# Exploring a minibinder for a DUF1850 protein

The target is a DUF1850 domain-containing protein from Betaproteobacteria.

Target sequence: MLCLASGGAKAVLAIASFTLAWQHSVEKIRWEESYRVEAGALVLEEARVQGSGAGIEPPLASVLKDGFWRWQPRQAMPELLLTRSEFTPDYQFCTRDRCQPLAEIVPPAAAVTRLWACDKNMQAN

Starting binder sequence: NFREAIVERAFELLLEEGGDLSKLRRIVNKVMKKFRKKFKGMSLGQQAKFSDEIEEEIRERLKRR

Every structure and binding effect here is computed, reflecting how a structure prediction model judges the interface, and none is measured.

## Along the binder's third helix

What do Ala48Val, Glu53Lys, Glu55Trp and Arg59Ala do to the starting binder, our first template? Ala48 rests on target Trp31, Glu53 hydrogen-bonds to target Thr83 and Thr88, and Glu55 and Arg59 graze target Val26.

Prediction: The variant diminishes binding and has no reliable placement on the target. Lysine cannot accept hydrogen bonds as Glu53 can, which may contribute.

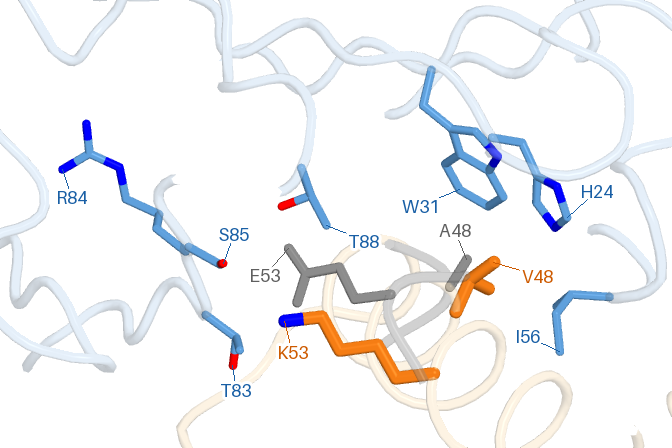
Glu53Lys and Ala48Val near target Trp31, Thr83 and Thr88, with old side chains gray, new ones orange and target residues blue. Throughout, dashed lines are the polar contacts of just the one model drawn; some don't hold up in repeat predictions, and the text doesn't count them.

How do Asp52Gln and Glu57Lys fare? Asp52 lies against target His24, Ser25 and Thr88, hydrogen-bonding to Ser25, while Glu57 leans on target Phe87.

Prediction: Binding is essentially unchanged, so the template stays. Both new residues keep the old contacts, though binder Glu56 loses target Ser25. Neither position seems to require a negative charge.

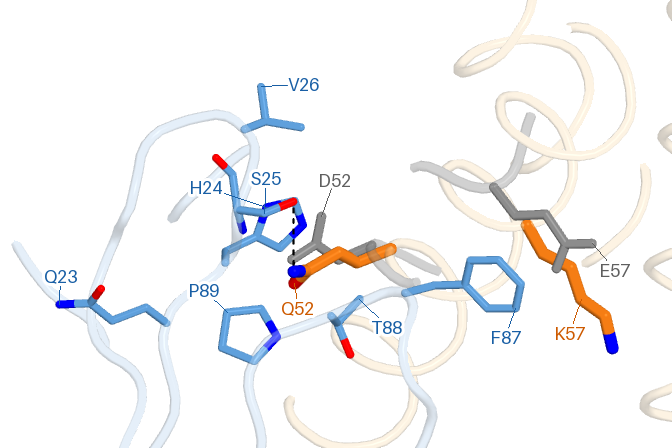
Asp52Gln and Glu57Lys with target His24, Ser25 and Phe87.

What about Arg3Phe, Ala48Val and Glu60Asp? Arg3 brushes target Ser85 and Phe87, Ala48 sits on target Trp31, and Glu60 meets target Phe87.

Prediction: The calculation shows no real preference, and the template stands. Phe3 reaches target Thr83 and Ala111, Val48 shifts to target Ile56, and Asp60 keeps Phe87. A modest increase in size at 48 appears tolerable.

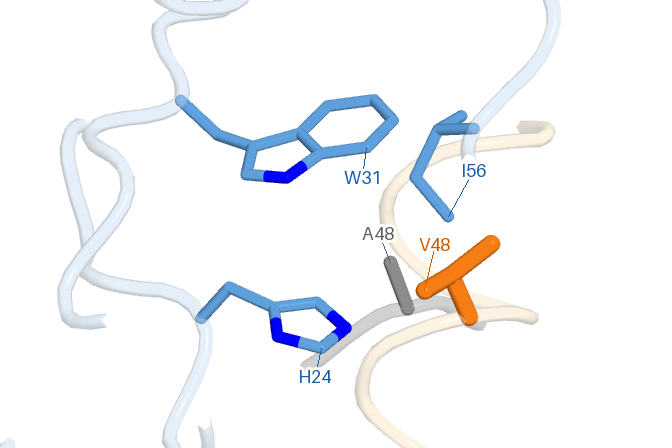
Ala48Val with target His24, Trp31 and Ile56.

## Around target Trp22 and His24

What follows from Arg3Lys and Gly45Arg? Arg3 skims target Ser85 and Phe87, and Gly45 lies just within reach of target Trp22, Trp31 and Glu33.

Prediction: This pair sharply destabilizes the complex, leaving its arrangement uncertain. Arginine probably needs more room than the glycine site offers, though that replacement is not tested alone.

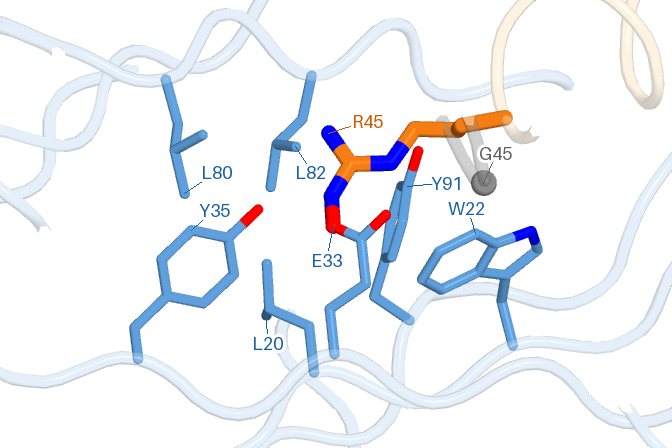
Gly45Arg with target Trp22, Glu33 and Tyr35.

Where do Gln46Arg, Lys49Ser and Arg59Glu lead? Gln46 hydrogen-bonds to target Glu33 and Tyr35 and touches target Leu82. Lys49 lies against target Trp22 and Tyr91 and bonds to target Thr88, while Arg59 grazes target Val26.

Prediction: The variant is strongly disfavored, and no dependable binding geometry emerges. One plausible cost is that serine is too short to cover the aromatic rings as lysine does.

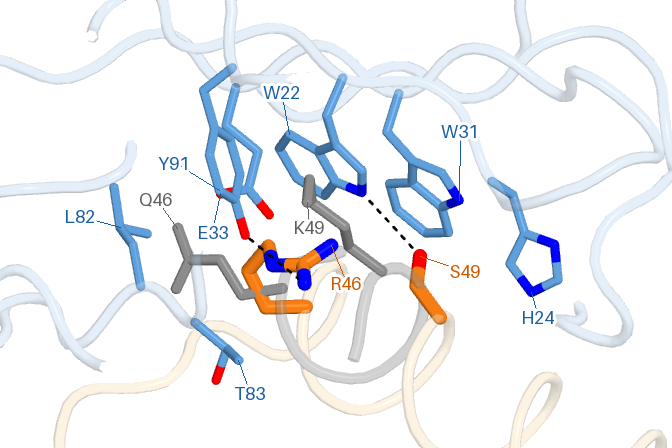
Gln46Arg and Lys49Ser with target Trp22, Glu33, Leu82 and Tyr91.

What happens with Arg3Lys, Asp52Glu and Glu56Val? Arg3 is at the fringe, near target Ser85 and Phe87. Asp52 and Glu56 both hydrogen-bond to target Ser25, and Glu56 also touches Phe87.

Prediction: Binding holds about level, and the template is retained. Glu52 bonds to target His24 and the Ser25 backbone, Val56 keeps Phe87, and Lys3 grazes Ser85. Tolerance of Lys3 here points to Gly45Arg as the earlier problem.

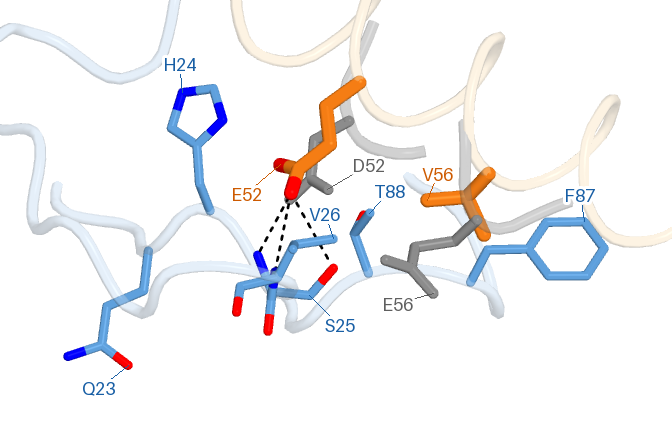
Asp52Glu and Glu56Val with target His24, Ser25 and Phe87.

How does the binder respond to Lys49Leu and Glu57Asp? Lys49 spans target Trp22, Tyr91 and Thr88, and Glu57 rests on target Phe87.

Prediction: Binding is diminished, and the model cannot place the binder with confidence. Leucine suits aromatic neighbors but has no amine to bond with Thr88, a possible explanation.

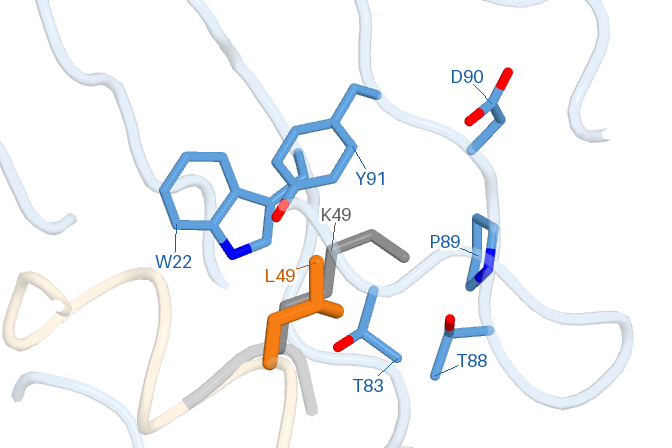
Lys49Leu with target Trp22, Thr88 and Tyr91.

What comes of Gln46Lys, Lys49Arg and Glu57Lys? Gln46 bonds to target Glu33 and Tyr35, Lys49 covers target Trp22 and Tyr91, and Glu57 contacts target Phe87.

Prediction: The calculation disfavors the trio and yields no trustworthy complex. Lys57 is tolerated in an earlier variant, so suspicion falls on 46 or 49.

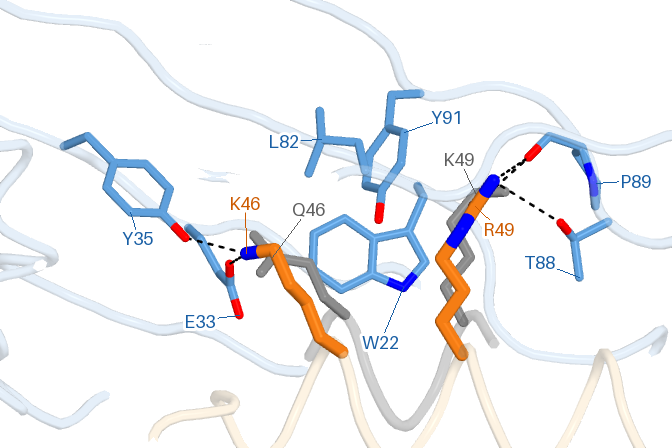
Lys49Arg and Gln46Lys with target Trp22, Glu33, Tyr35 and Tyr91.

## The binder's loop and flanking helices

What is the effect of Ser43Asn, Glu55Met and Glu60Asp? Ser43, in the loop before the third helix, hydrogen-bonds to target Glu33. Glu55 skims target Val26, and Glu60 touches target Phe87.

Prediction: The variant boosts binding and becomes the template. Asn43 bonds to target Tyr35 and nestles against target Leu44 and Met77, Met55 brushes target His24, and Asp60 keeps Phe87. The fuller contact at 43 may help, although credit cannot be divided.

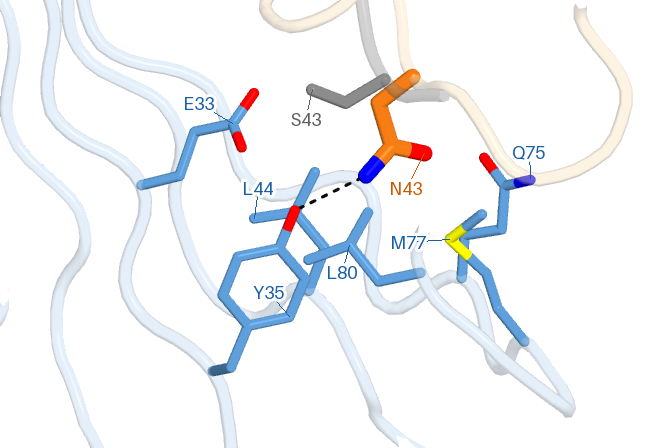
Ser43Asn with target Glu33, Tyr35, Leu44 and Met77.

How do Asn43Gly and Asp60Pro compare? Asn43 engages target Tyr35, Leu44 and Met77, and Asp60 meets target Phe87.

Prediction: Together they destabilize the complex. Neither new residue holds a lasting contact. Glycine has no side chain to offer, and proline may distort the helix.

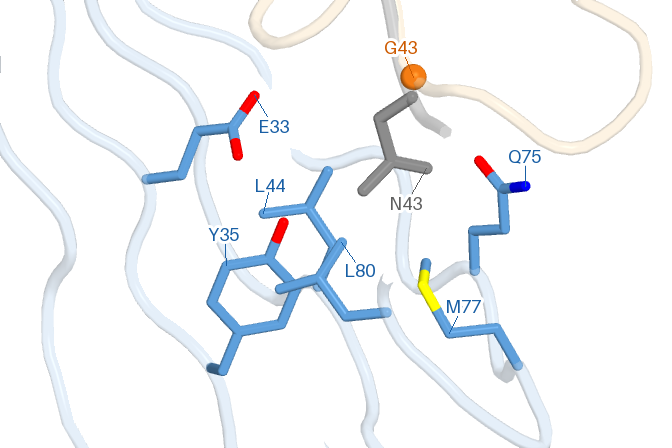
Asn43Gly with target Tyr35, Leu44 and Met77.

What do Arg25Trp, Lys49Arg and Arg59His bring? Arg25, on the second helix, forms a salt bridge with target Glu27. Lys49 lies on target Trp22 and Tyr91, and Arg59 grazes target Val26.

Prediction: Binding falls steeply, with the binder's position unresolved. Lys49Arg again appears in a disfavored variant, but its share of the loss is unknown.

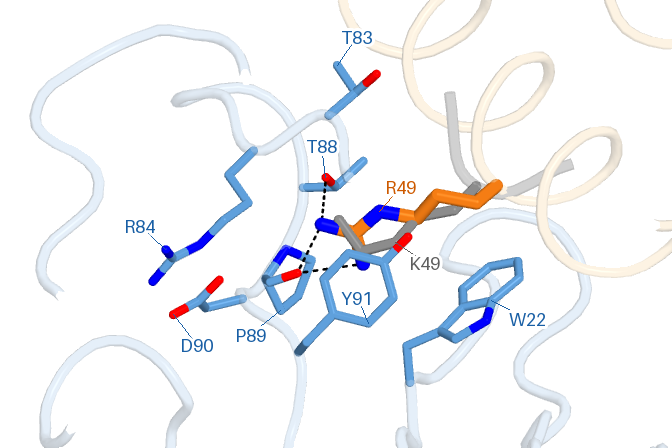
Lys49Arg with target Trp22, Thr88 and Tyr91.

What results from Arg25Asn, Met42Ala and Phe50Gln? Arg25 pairs with target Glu27, Met42 brushes target Leu81 and Thr83, and Phe50 presses on Thr83.

Prediction: The calculation prefers the template. Asn25 and Ala42 make no persistent contact, and Gln50 only skims Thr83. Thinner nonpolar cover on this target strand could be responsible.

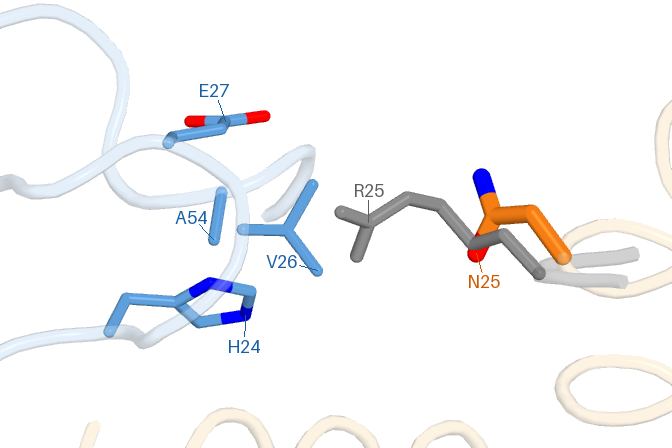
Arg25Asn with target Val26 and Glu27.

How do Lys40Arg, Asn43Ser and Glu53Lys play out? Lys40 grazes target Leu81, and Asn43 meets target Tyr35, Leu44 and Met77. Glu53 bonds to target Thr83 and lies along target Arg84, Ser85 and Thr88.

Prediction: This combination diminishes binding. Arg40 brushes Met77, Ser43 bonds to target Glu33 but gives up the packing, and Lys53 hardly reaches Thr83. The reduced contact at 43 and 53 is a likely cause.

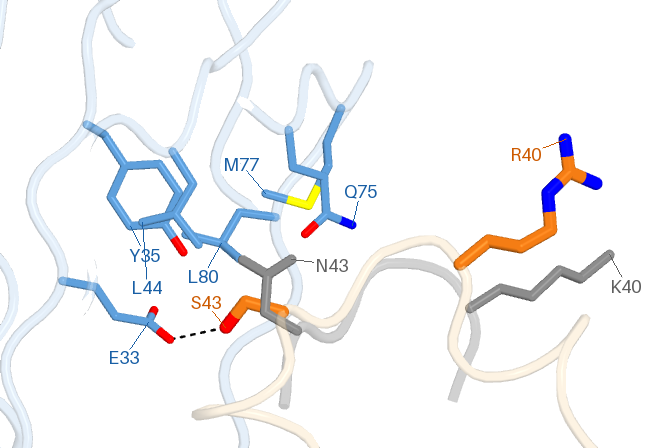
Asn43Ser and Lys40Arg with target Glu33, Tyr35 and Met77.

What about Arg3Met, Phe50Tyr, Glu53His and Glu56Trp? Arg3 now bonds to target Ser85, Phe50 and Glu53 meet target Thr83, and Glu56 touches target Ser25, Phe87 and Thr88.

Prediction: The complex is greatly destabilized. Tyr50 gains a bond to the backbone of target Leu81, but Met3 only grazes Thr83, His53 bonds to Thr83 without packing along the adjoining loop, and Trp56 loses Ser25. Binder Gln46 also loses target Glu33, Leu80 and Leu82, suggesting that the bulky rings shift the helix.

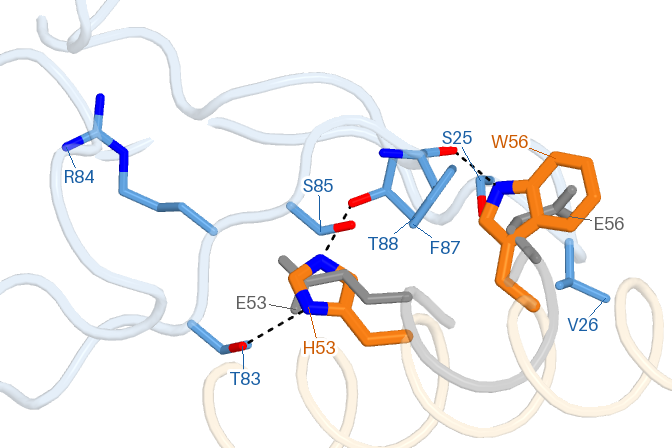
Glu53His and Glu56Trp with target Ser25, Thr83, Phe87 and Thr88.

## The interface rim and the Thr83 loop

What do Phe2Trp and Arg25Ser do? Phe2 has no consistent target contact, while Arg25 makes the salt bridge to target Glu27.

Prediction: The pair is favored and is carried forward as the template. Trp2 just reaches target Val112, and Ser25 of the binder has no stable partner. These contacts do not explain the gain, but the salt bridge seems dispensable.

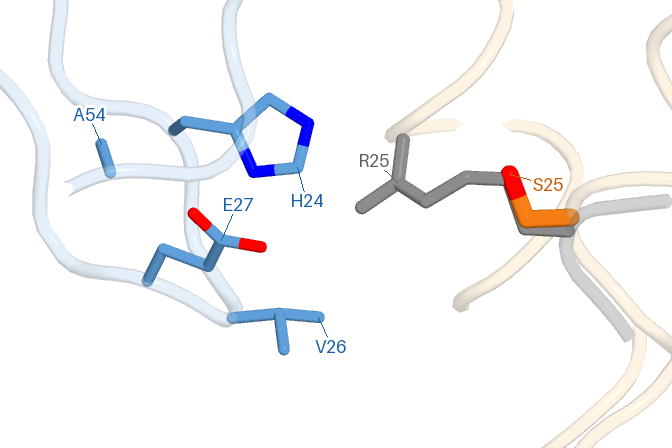
Arg25Ser with target Val26 and Glu27.

Where do Trp2Tyr, Ala48Tyr, Glu57Tyr and Arg59Pro take the design? The existing residues meet target Val112, Trp31, Phe87 and Val26, respectively, the first and last only lightly.

Prediction: Binding is heavily diminished. Tyr48 touches target His24, Trp31 and Ile56, and Tyr57 keeps Phe87, but Tyr2 and Pro59 lose contact, and binder Glu53 loses its bond to target Thr83. Crowding at 48 or a proline-bent helix could be to blame.

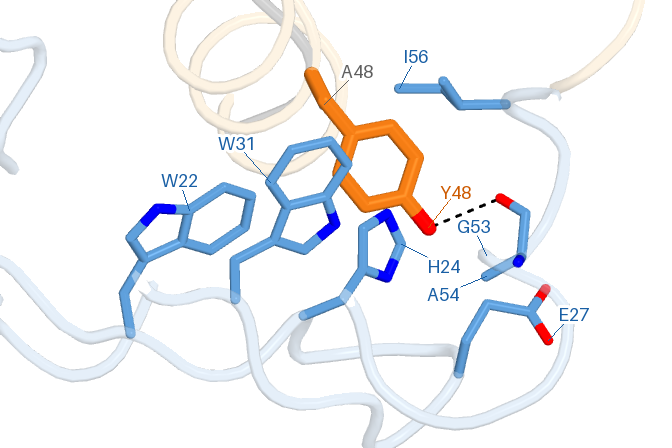
Ala48Tyr with target His24, Trp31 and Ile56.

How do Asn43Thr, Gln46Val, Glu53Gln and Glu57Arg fare? Asn43 bonds to target Tyr35, and Gln46 bonds to target Glu33 beside target Leu80 and Leu82. Glu53 bonds to target Thr83, and Glu57 rests on target Phe87.

Prediction: The variant strongly stabilizes the complex and takes over as the template. Thr43 bonds to Glu33 while packing against target Leu44 and Met77, Val46 sits on Leu82, and Arg57 keeps Phe87. Gln53, whose amide can both donate and accept hydrogen bonds, engages the backbone and side chain of Thr83. Binder Lys49 adds a bond to the backbone of target Pro89. Better polar pairing may underlie the gain, though no replacement is isolated.

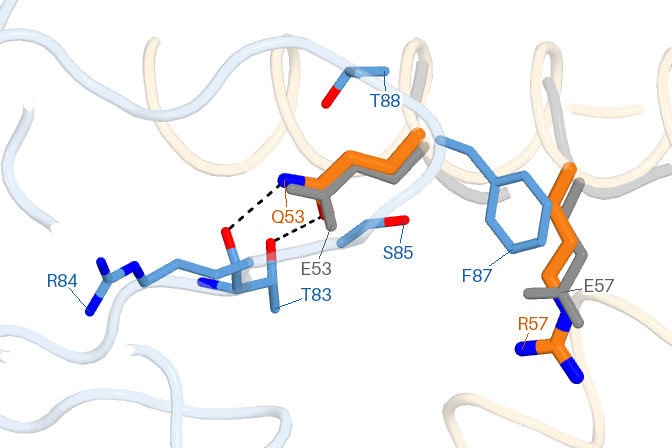
Glu53Gln and Glu57Arg with target Thr83, Thr88 and Phe87.

What happens with Thr43Ile, Leu44Val and Lys49Arg? Thr43 bonds to target Glu33, binder Leu44 rests on target Pro59, and Lys49 engages target Trp22, Thr88, Pro89 and Tyr91.

Prediction: The calculation strongly disfavors this variant. Ile43 packs on target Tyr35, Leu44 and Met77 but cannot bond to Glu33. Val44 moves to target Trp31, Ile56 and Trp71, and binder Val46 loses target Leu82. Arg49 preserves lysine's contacts, so the missing hydroxyl and repacking near the loop are likelier causes.

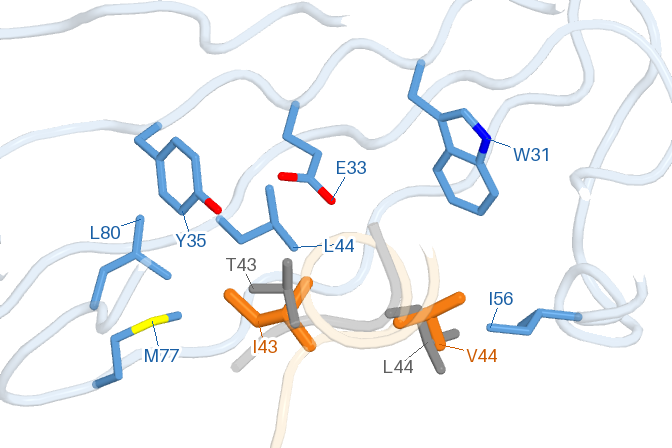
Thr43Ile and Leu44Val with target Trp31, Glu33, Tyr35 and Ile56.

## What this target wants

The best design, predicted to bind far better than the start, carries Phe2Trp, Arg25Ser, Ser43Thr, Gln46Val, Glu53Gln, Glu55Met, Glu57Arg and Glu60Asp.

Final binder sequence: NWREAIVERAFELLLEEGGDLSKLSRIVNKVMKKFRKKFKGMTLGVQAKFSDQIMERIRDRLKRR

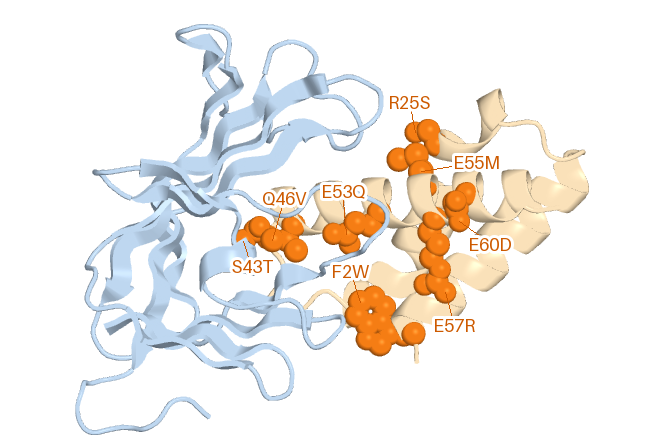
The final complex, with the target pale blue, the binder pale orange and side chains that differ from the start as orange spheres.

The binder's third helix and the loop before it carry the modelled interface. With replacements always made in groups, preferences at single positions remain inferences.

The predictions favor a compact polar residue at 43 that both bonds and packs, as threonine does at target Glu33 and Met77. They favor glycine at 45, a small residue at 48 against target Trp31, and nonpolar Leu44, Val46 and Phe50 on target Pro59, Leu82 and Thr83. Lysine suits 49, laying its chain against target Trp22 and Tyr91 while bonding to Thr88 and Pro89. Position 52 suits a hydrogen-bonding partner for target Ser25, and 53 a glutamine for target Thr83. Positions 56, 57 and 60 cover target Phe87 and tolerate some variety.

The calculations advise against bulk at 45 or 48, replacing Lys49, lysine or histidine at 53, glycine or isoleucine at 43, and proline in the third helix.